# Remodelling a minibinder against a DUF4367 protein

Our starting design is a 72-residue minibinder that lies across the strands of a DUF4367 domain-containing protein from Bacillaceae. It pairs backbone to backbone with the target in two places, with aromatic side chains resting on the surface between them.

The target: MKKLIATIFILLLTACSGNSPVEELKQDFPKIKEVAESLPQNVREKLAAPTELPFEPKYVSLNYAGNPPEEPKGDIVHTDFTYSDDKGVNLQVITFHKKKTSFSDNNKQFDTVELKNGIKALIEIDSEEIKQIRWKKDGLYYSILLAKSPESEEKYTIKELVKIANSMEYVNK

The starting design: MFTLTVSPDDGVLTAKVKDPNGLEEVMTKEADDVKVTYEVVEDPDGDVFVVIKDDKGRMLLFFQVFPNLKVE

Backbone model:
Amino acid sequence: MKKLIATIFILLLTACSGNSPVEELKQDFPKIKEVAESLPQNVREKLAAPTELPFEPKYVSLNYAGNPPEEPKGDIVHTDFTYSDDKGVNLQVITFHKKKTSFSDNNKQFDTVELKNGIKALIEIDSEEIKQIRWKKDGLYYSILLAKSPESEEKYTIKELVKIANSMEYVNK
Amino acid sequence: MFTLTVSPDDGVLTAKVKDPNGLEEVMTKEADDVKVTYEVVEDPDGDVFVVIKDDKGRMLLFFQVFPNLKVE
Repeated sequence: MKKLIATIFILLLTACSGNSPVEELKQDFPKIKEVAESLPQNVREKLAAPTELPFEPKYVSLNYAGNPPEEPKGDIVHTDFTYSDDKGVNLQVITFHKKKTSFSDNNKQFDTVELKNGIKALIEIDSEEIKQIRWKKDGLYYSILLAKSPESEEKYTIKELVKIANSMEYVNK
Repeated sequence: MFTLTVSPDDGVLTAKVKDPNGLEEVMTKEADDVKVTYEVVEDPDGDVFVVIKDDKGRMLLFFQVFPNLKVE
């Protein structure tokens, strides 16, 4: 019964595949792999992505911002994974790579929401069309921005952003 | 002043946004060759977003830029 042996071997290979969501994105999207490999090693090691999304994405990209941008990529300030569909939903999951990052909050007070492990996230925006949270973990800031077109019938809440944030994988191998 | 360059290439839309301090953000999305428009939207709290739309007014890209971010 050679088919049973082959099936068990395939299942064992599948069971040993514990790739991070970043590695899965690089495998599934050649453009994401290309961008990731163009980044400095200290940035690549700190890429972070969620394992749960509140919609089925059709388009996924890895993006970055630097000052100054050069070849190879210069001093990278933040990266993001951007997810979108054809229904007017856009999700940006941002990592800020500089430990000393100051946001210009202008003494604004934010409501908070609790993530897992006792982490408090600031609710930066909670409007009909835009939801945004920001938190800090292990010395780095992270942000999730969800925007929908006014024409979209979909409704999202901060609760969906909390689920995304709690699904983050922060270590890239 | 924000500078935006949007270039389609091989079914990928690349948007490069340079903020007034020289920080450049590079965004990509798989898209057909379409004519696009863009706008920079600043809300009353000073948050700045870039919206890129196709020729039917549909949102292709929506992302935040951080012109007032300080890093050390």

All structures and binding effects here are computed, and none has been tested experimentally. Each step makes one mutation in the template, the best binder so far.

## 1. Ile52→Val

We begin with Ile52→Val, which is predicted to strengthen binding. Neither side chain, on the binder's fifth strand, makes lasting contact with the target. Elsewhere, binder Arg58 and Met59 gain hydrogen bonds to target Asp86 and Ser149, so the benefit may be indirect. Val52 enters the template.

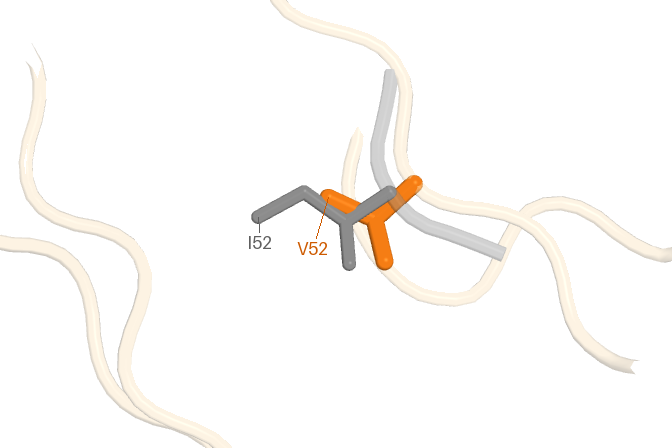
Ile52→Val, with the old side chain gray and the new one orange; target residues, blue in the close-ups, are too distant to appear here. Throughout, dashed lines are the polar contacts of just the one model drawn; the discussion ignores those that don't recur across predictions.

## 2. Lys29→Tyr

Lys29→Tyr is strongly disfavored by the calculation. On the binder's third strand, lysine leans against target Tyr59 and hydrogen-bonds to target Ser84. Tyrosine keeps only the first contact. Perhaps a rigid, uncharged ring suits this spot less than a flexible, positive side chain.

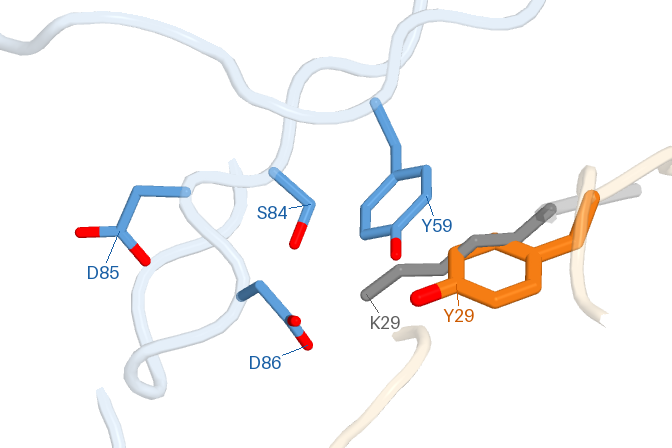
Lys29→Tyr beside target Tyr59, Ser84, Asp85 and Asp86.

## 3. Gln64→Tyr

With Gln64→Tyr, on the sixth strand, the modelled interface deteriorates. The backbone bond to target Gln92 survives, but the hydrogen bond to target Gln132 gives way to packing against Gln132 and Leu145. Extra bulk apparently cannot replace that polar partnership.

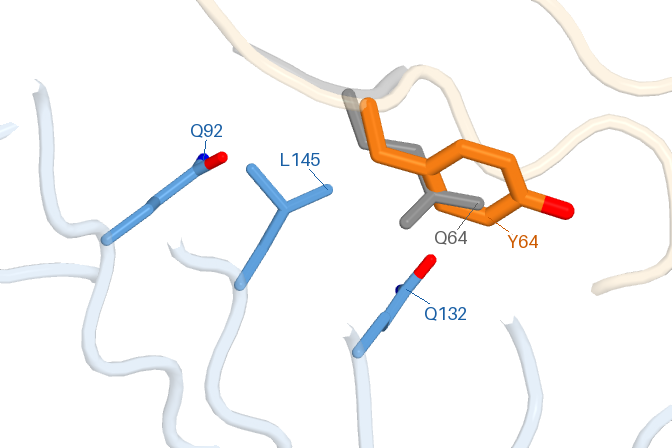
Gln64→Tyr with target Gln92, Gln132 and Leu145.

## 4. Thr28→Gln

The Thr28→Gln variant is expected to be a weaker binder. Threonine's backbone bonds to target Ser61 and Asn63, while glutamine's holds only Ser61. Along the same strand, binder Glu24 loses its pairing with target Gly66. Threonine's branched side chain favors strand geometry and may keep this edge aligned.

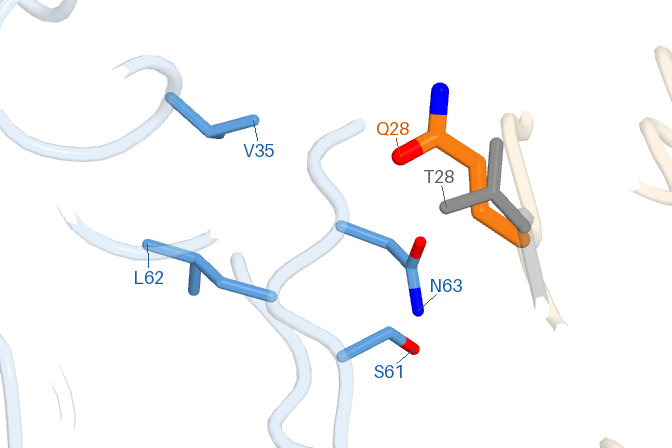
Thr28→Gln near target Val35, Ser61, Leu62 and Asn63.

## 5. Phe62→Asp

Phe62→Asp is heavily disfavored, and the calculation cannot place the binder reliably. The original ring, on the sixth strand, covers target Asn90, Ile130, Leu145 and Ala147. A short, charged side chain probably leaves this largely hydrophobic patch poorly covered.

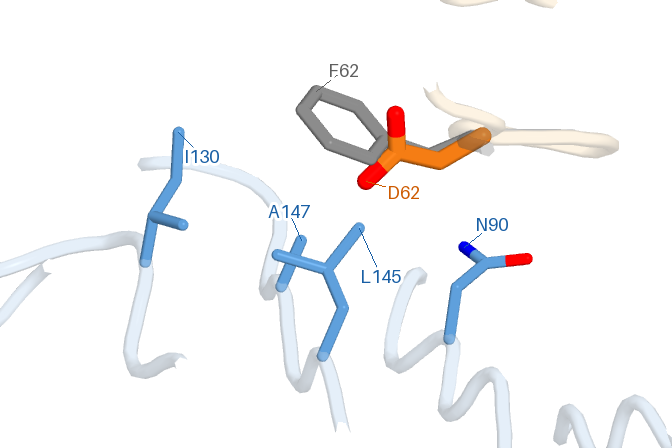
Phe62→Asp, overlaid on the earlier design's pose, with target Asn90, Ile130, Leu145 and Ala147.

## 6. Leu61→Val

Next door, Leu61→Val is predicted to weaken binding. Both side chains merely graze target Asn90, so their contacts do not explain the result. The longer leucine might help support the binder's own fold.

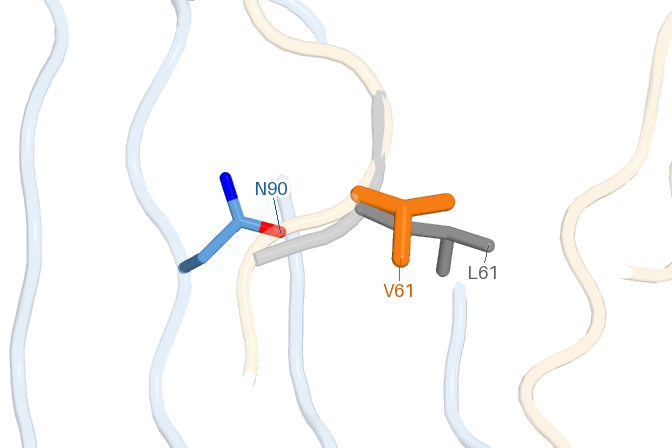
Leu61→Val beside target Asn90.

## 7. Phe66→Asp

Phe66→Asp is expected to give a far weaker binder, with no dependable placement on the target. From its loop, phenylalanine nestles against target His78, Ile94 and Phe96. Aspartate offers little nonpolar surface, and burying its charge here would likely be costly.

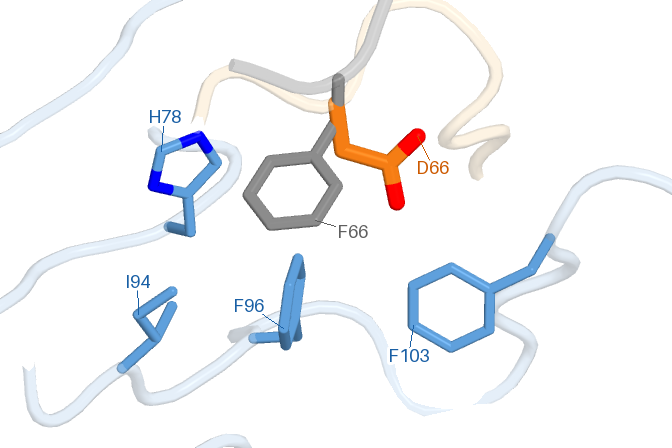
Phe66→Asp with target His78, Ile94, Phe96 and Phe103.

## 8. Phe63→Val

The modelled interface deteriorates sharply with Phe63→Val. This sixth-strand phenylalanine only brushes target Gln92 and Leu145, and valine actually sits against Gln92. Those contacts cannot account for so large a loss. The ring may instead brace the strand that presents binder Phe62 and Gln64.

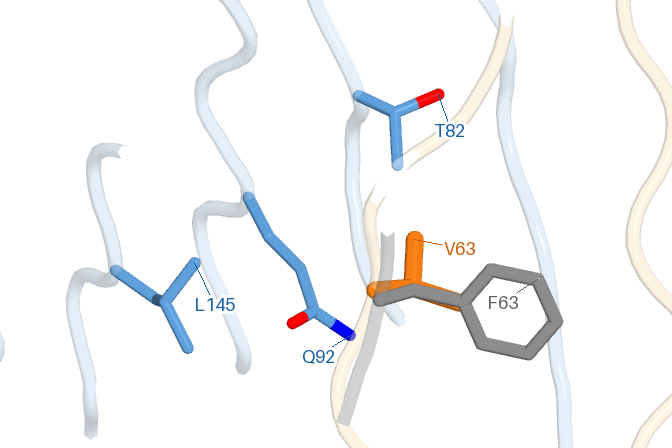
Phe63→Val near target Thr82, Gln92 and Leu145.

## 9. Gln64→His

Gln64→His leaves predicted binding about the same. Histidine loses the backbone bond to target Gln92, but keeps a hydrogen bond to Gln132 and touches Leu145. Set beside the tyrosine result, this suggests that the bond to Gln132 matters. The template keeps glutamine.

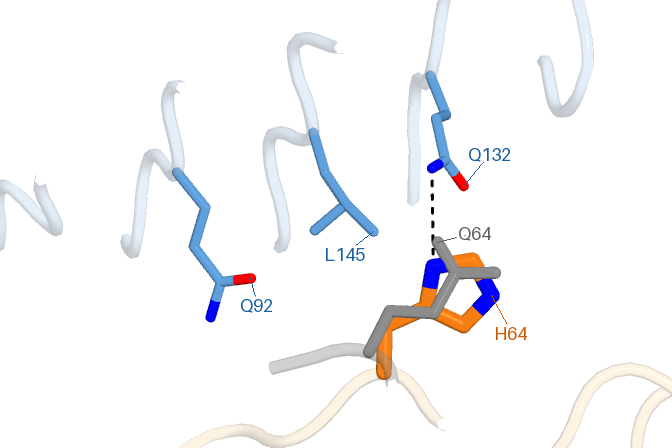
Gln64→His with target Gln92, Gln132 and Leu145.

## 10. Phe62→Val

Phe62→Val is predicted to weaken binding greatly. Valine still meets target Asn90 and Ala147 but no longer reaches Ile130 or Leu145. Taken with the aspartate result, this implies that the position needs size as well as hydrophobicity.

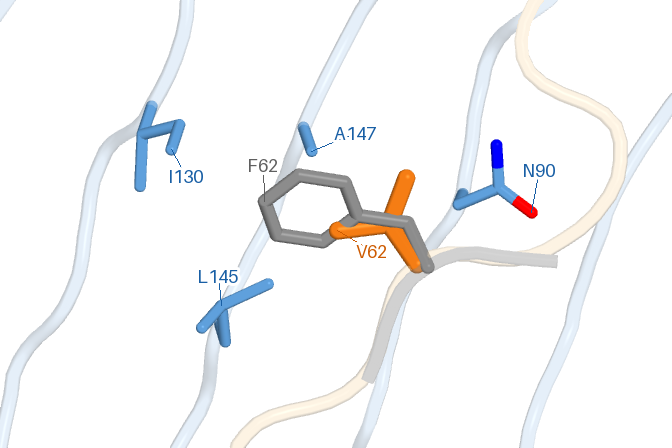
Phe62→Val against target Asn90, Ile130, Leu145 and Ala147.

## 11. Met27→Gln

The calculation favors Met27→Gln. On the third strand, glutamine keeps methionine's contact with target Asn63 and gives up the one with Thr82. An amide may suit these polar surroundings, although it makes no new hydrogen bond. Binder Lys29 also loses its bond to target Ser84, so that bond alone is unlikely to explain step 2. Gln27 joins Val52 in the template.

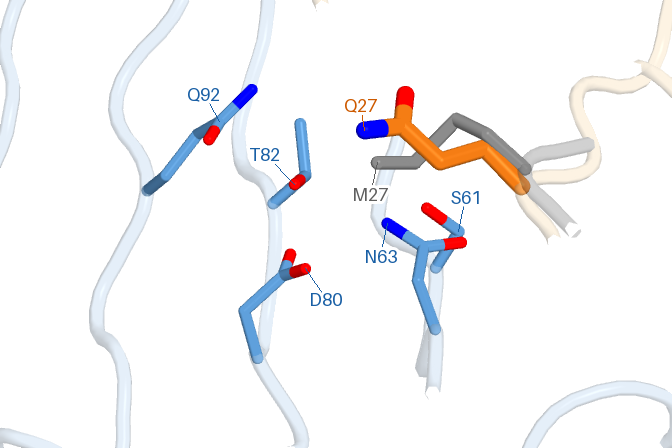
Met27→Gln among target Ser61, Asn63, Asp80, Thr82 and Gln92.

## 12. Met59→Leu

Met59→Leu makes little difference to predicted binding. In this loop, methionine touches target Asn90, whereas leucine meets target Gly88, Ala147, Lys148 and Ser149 and bonds to Ser149 through its backbone. Losses elsewhere, including binder Phe62's backbone bond to target Gln92, may offset the gain. Methionine stays.

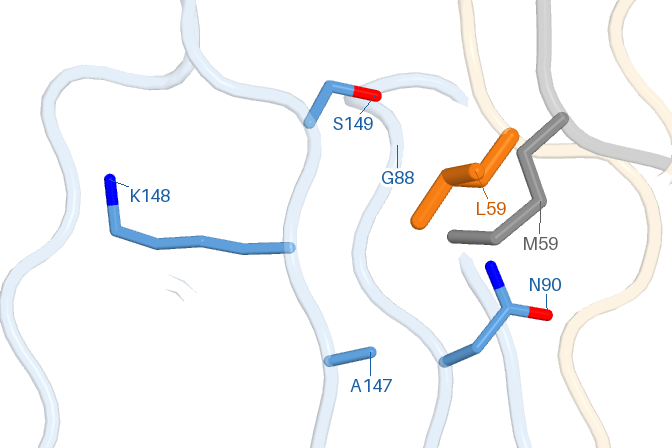
Met59→Leu with target Gly88, Asn90, Ala147, Lys148 and Ser149.

## 13. Gly22→Tyr

Gly22→Tyr is expected to make a much weaker binder. Glycine, on the third strand, just skims target Gly66 and Asn67. Tyrosine presses against Gly66, while binder Glu24 loses its backbone pairing there and Glu25 loses contact with target Ala65 and His78. The ring seems to crowd the strands apart.

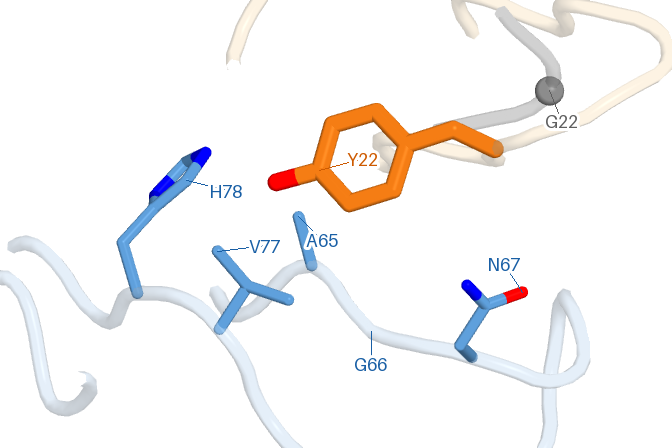
Gly22→Tyr near target Ala65, Gly66, Asn67, Val77 and His78.

## 14. Arg58→Ile

The calculation is essentially indifferent to Arg58→Ile. In the current template, this loop position has no persistent target contact, and isoleucine adds none, which may explain the tolerance. Arginine is retained.

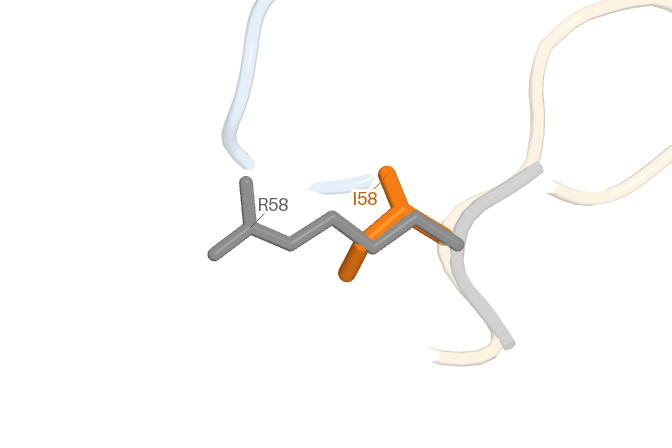
Arg58→Ile, with no target residue near enough to draw.

## 15. Lys70→Pro

Lys70→Pro is predicted to weaken binding severely. On the seventh strand, lysine pairs backbone to backbone with target Ser102. Proline, which lacks an amide hydrogen, loses that pairing and touches target Val77 instead. Binder Phe66 also loses contact with target His78 and Phe96, suggesting that the disturbance spreads.

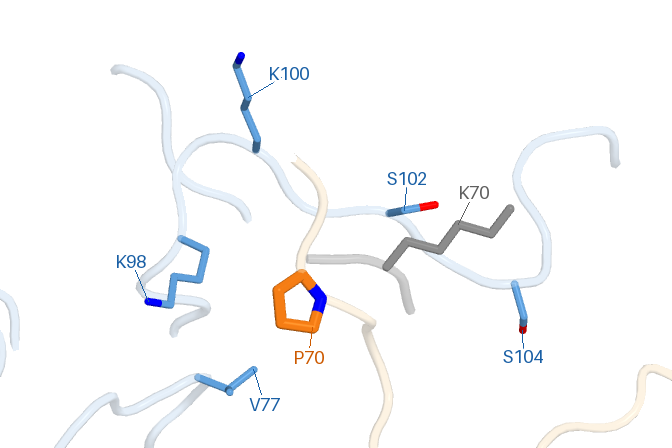
Lys70→Pro with target Val77, Lys98, Lys100, Ser102 and Ser104.

## What this target wants

The best design carries Ile52→Val and Met27→Gln. It is expected to be a much stronger binder than the start, and its interface is modelled with confidence.

The final design: MFTLTVSPDDGVLTAKVKDPNGLEEVQTKEADDVKVTYEVVEDPDGDVFVVVKDDKGRMLLFFQVFPNLKVE

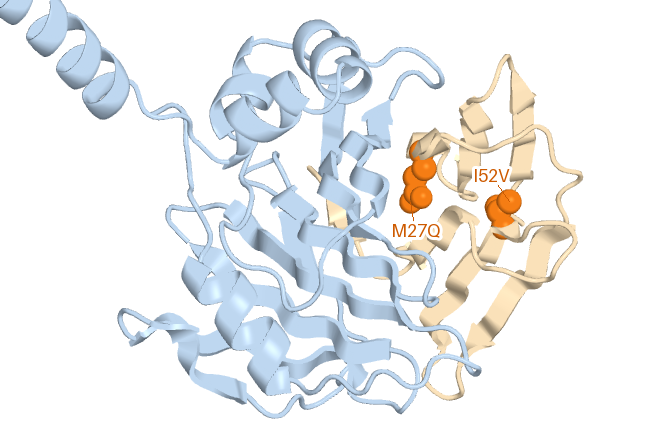
The final complex, with the target pale blue, the binder pale orange and the changed side chains as orange spheres.

The predictions favor two well-aligned strand edges. Binder residues 24 to 28 run along target Gly66 to Ser61, and binder residues 68 to 72 along target Ser104 to Lys100. These edges do best with tiny Gly22, branched Thr28 and no proline at 70.

Between them, the calculations favor large aromatic side chains: binder Phe62 over target Ile130, Leu145 and Ala147, and binder Phe66 against target His78 and Phe96. Binder position 64 prefers a hydrogen-bonding partner for target Gln132, either glutamine or histidine. Glutamine is favored at binder position 27, lysine at 29 and valine at 52, while 58 and 59 tolerate the substitutions tried.

The predictions argue against putting charge on the hydrophobic patches or crowding the strand edges. They also disfavor shrinking binder Leu61 or Phe63, however little those side chains touch the target.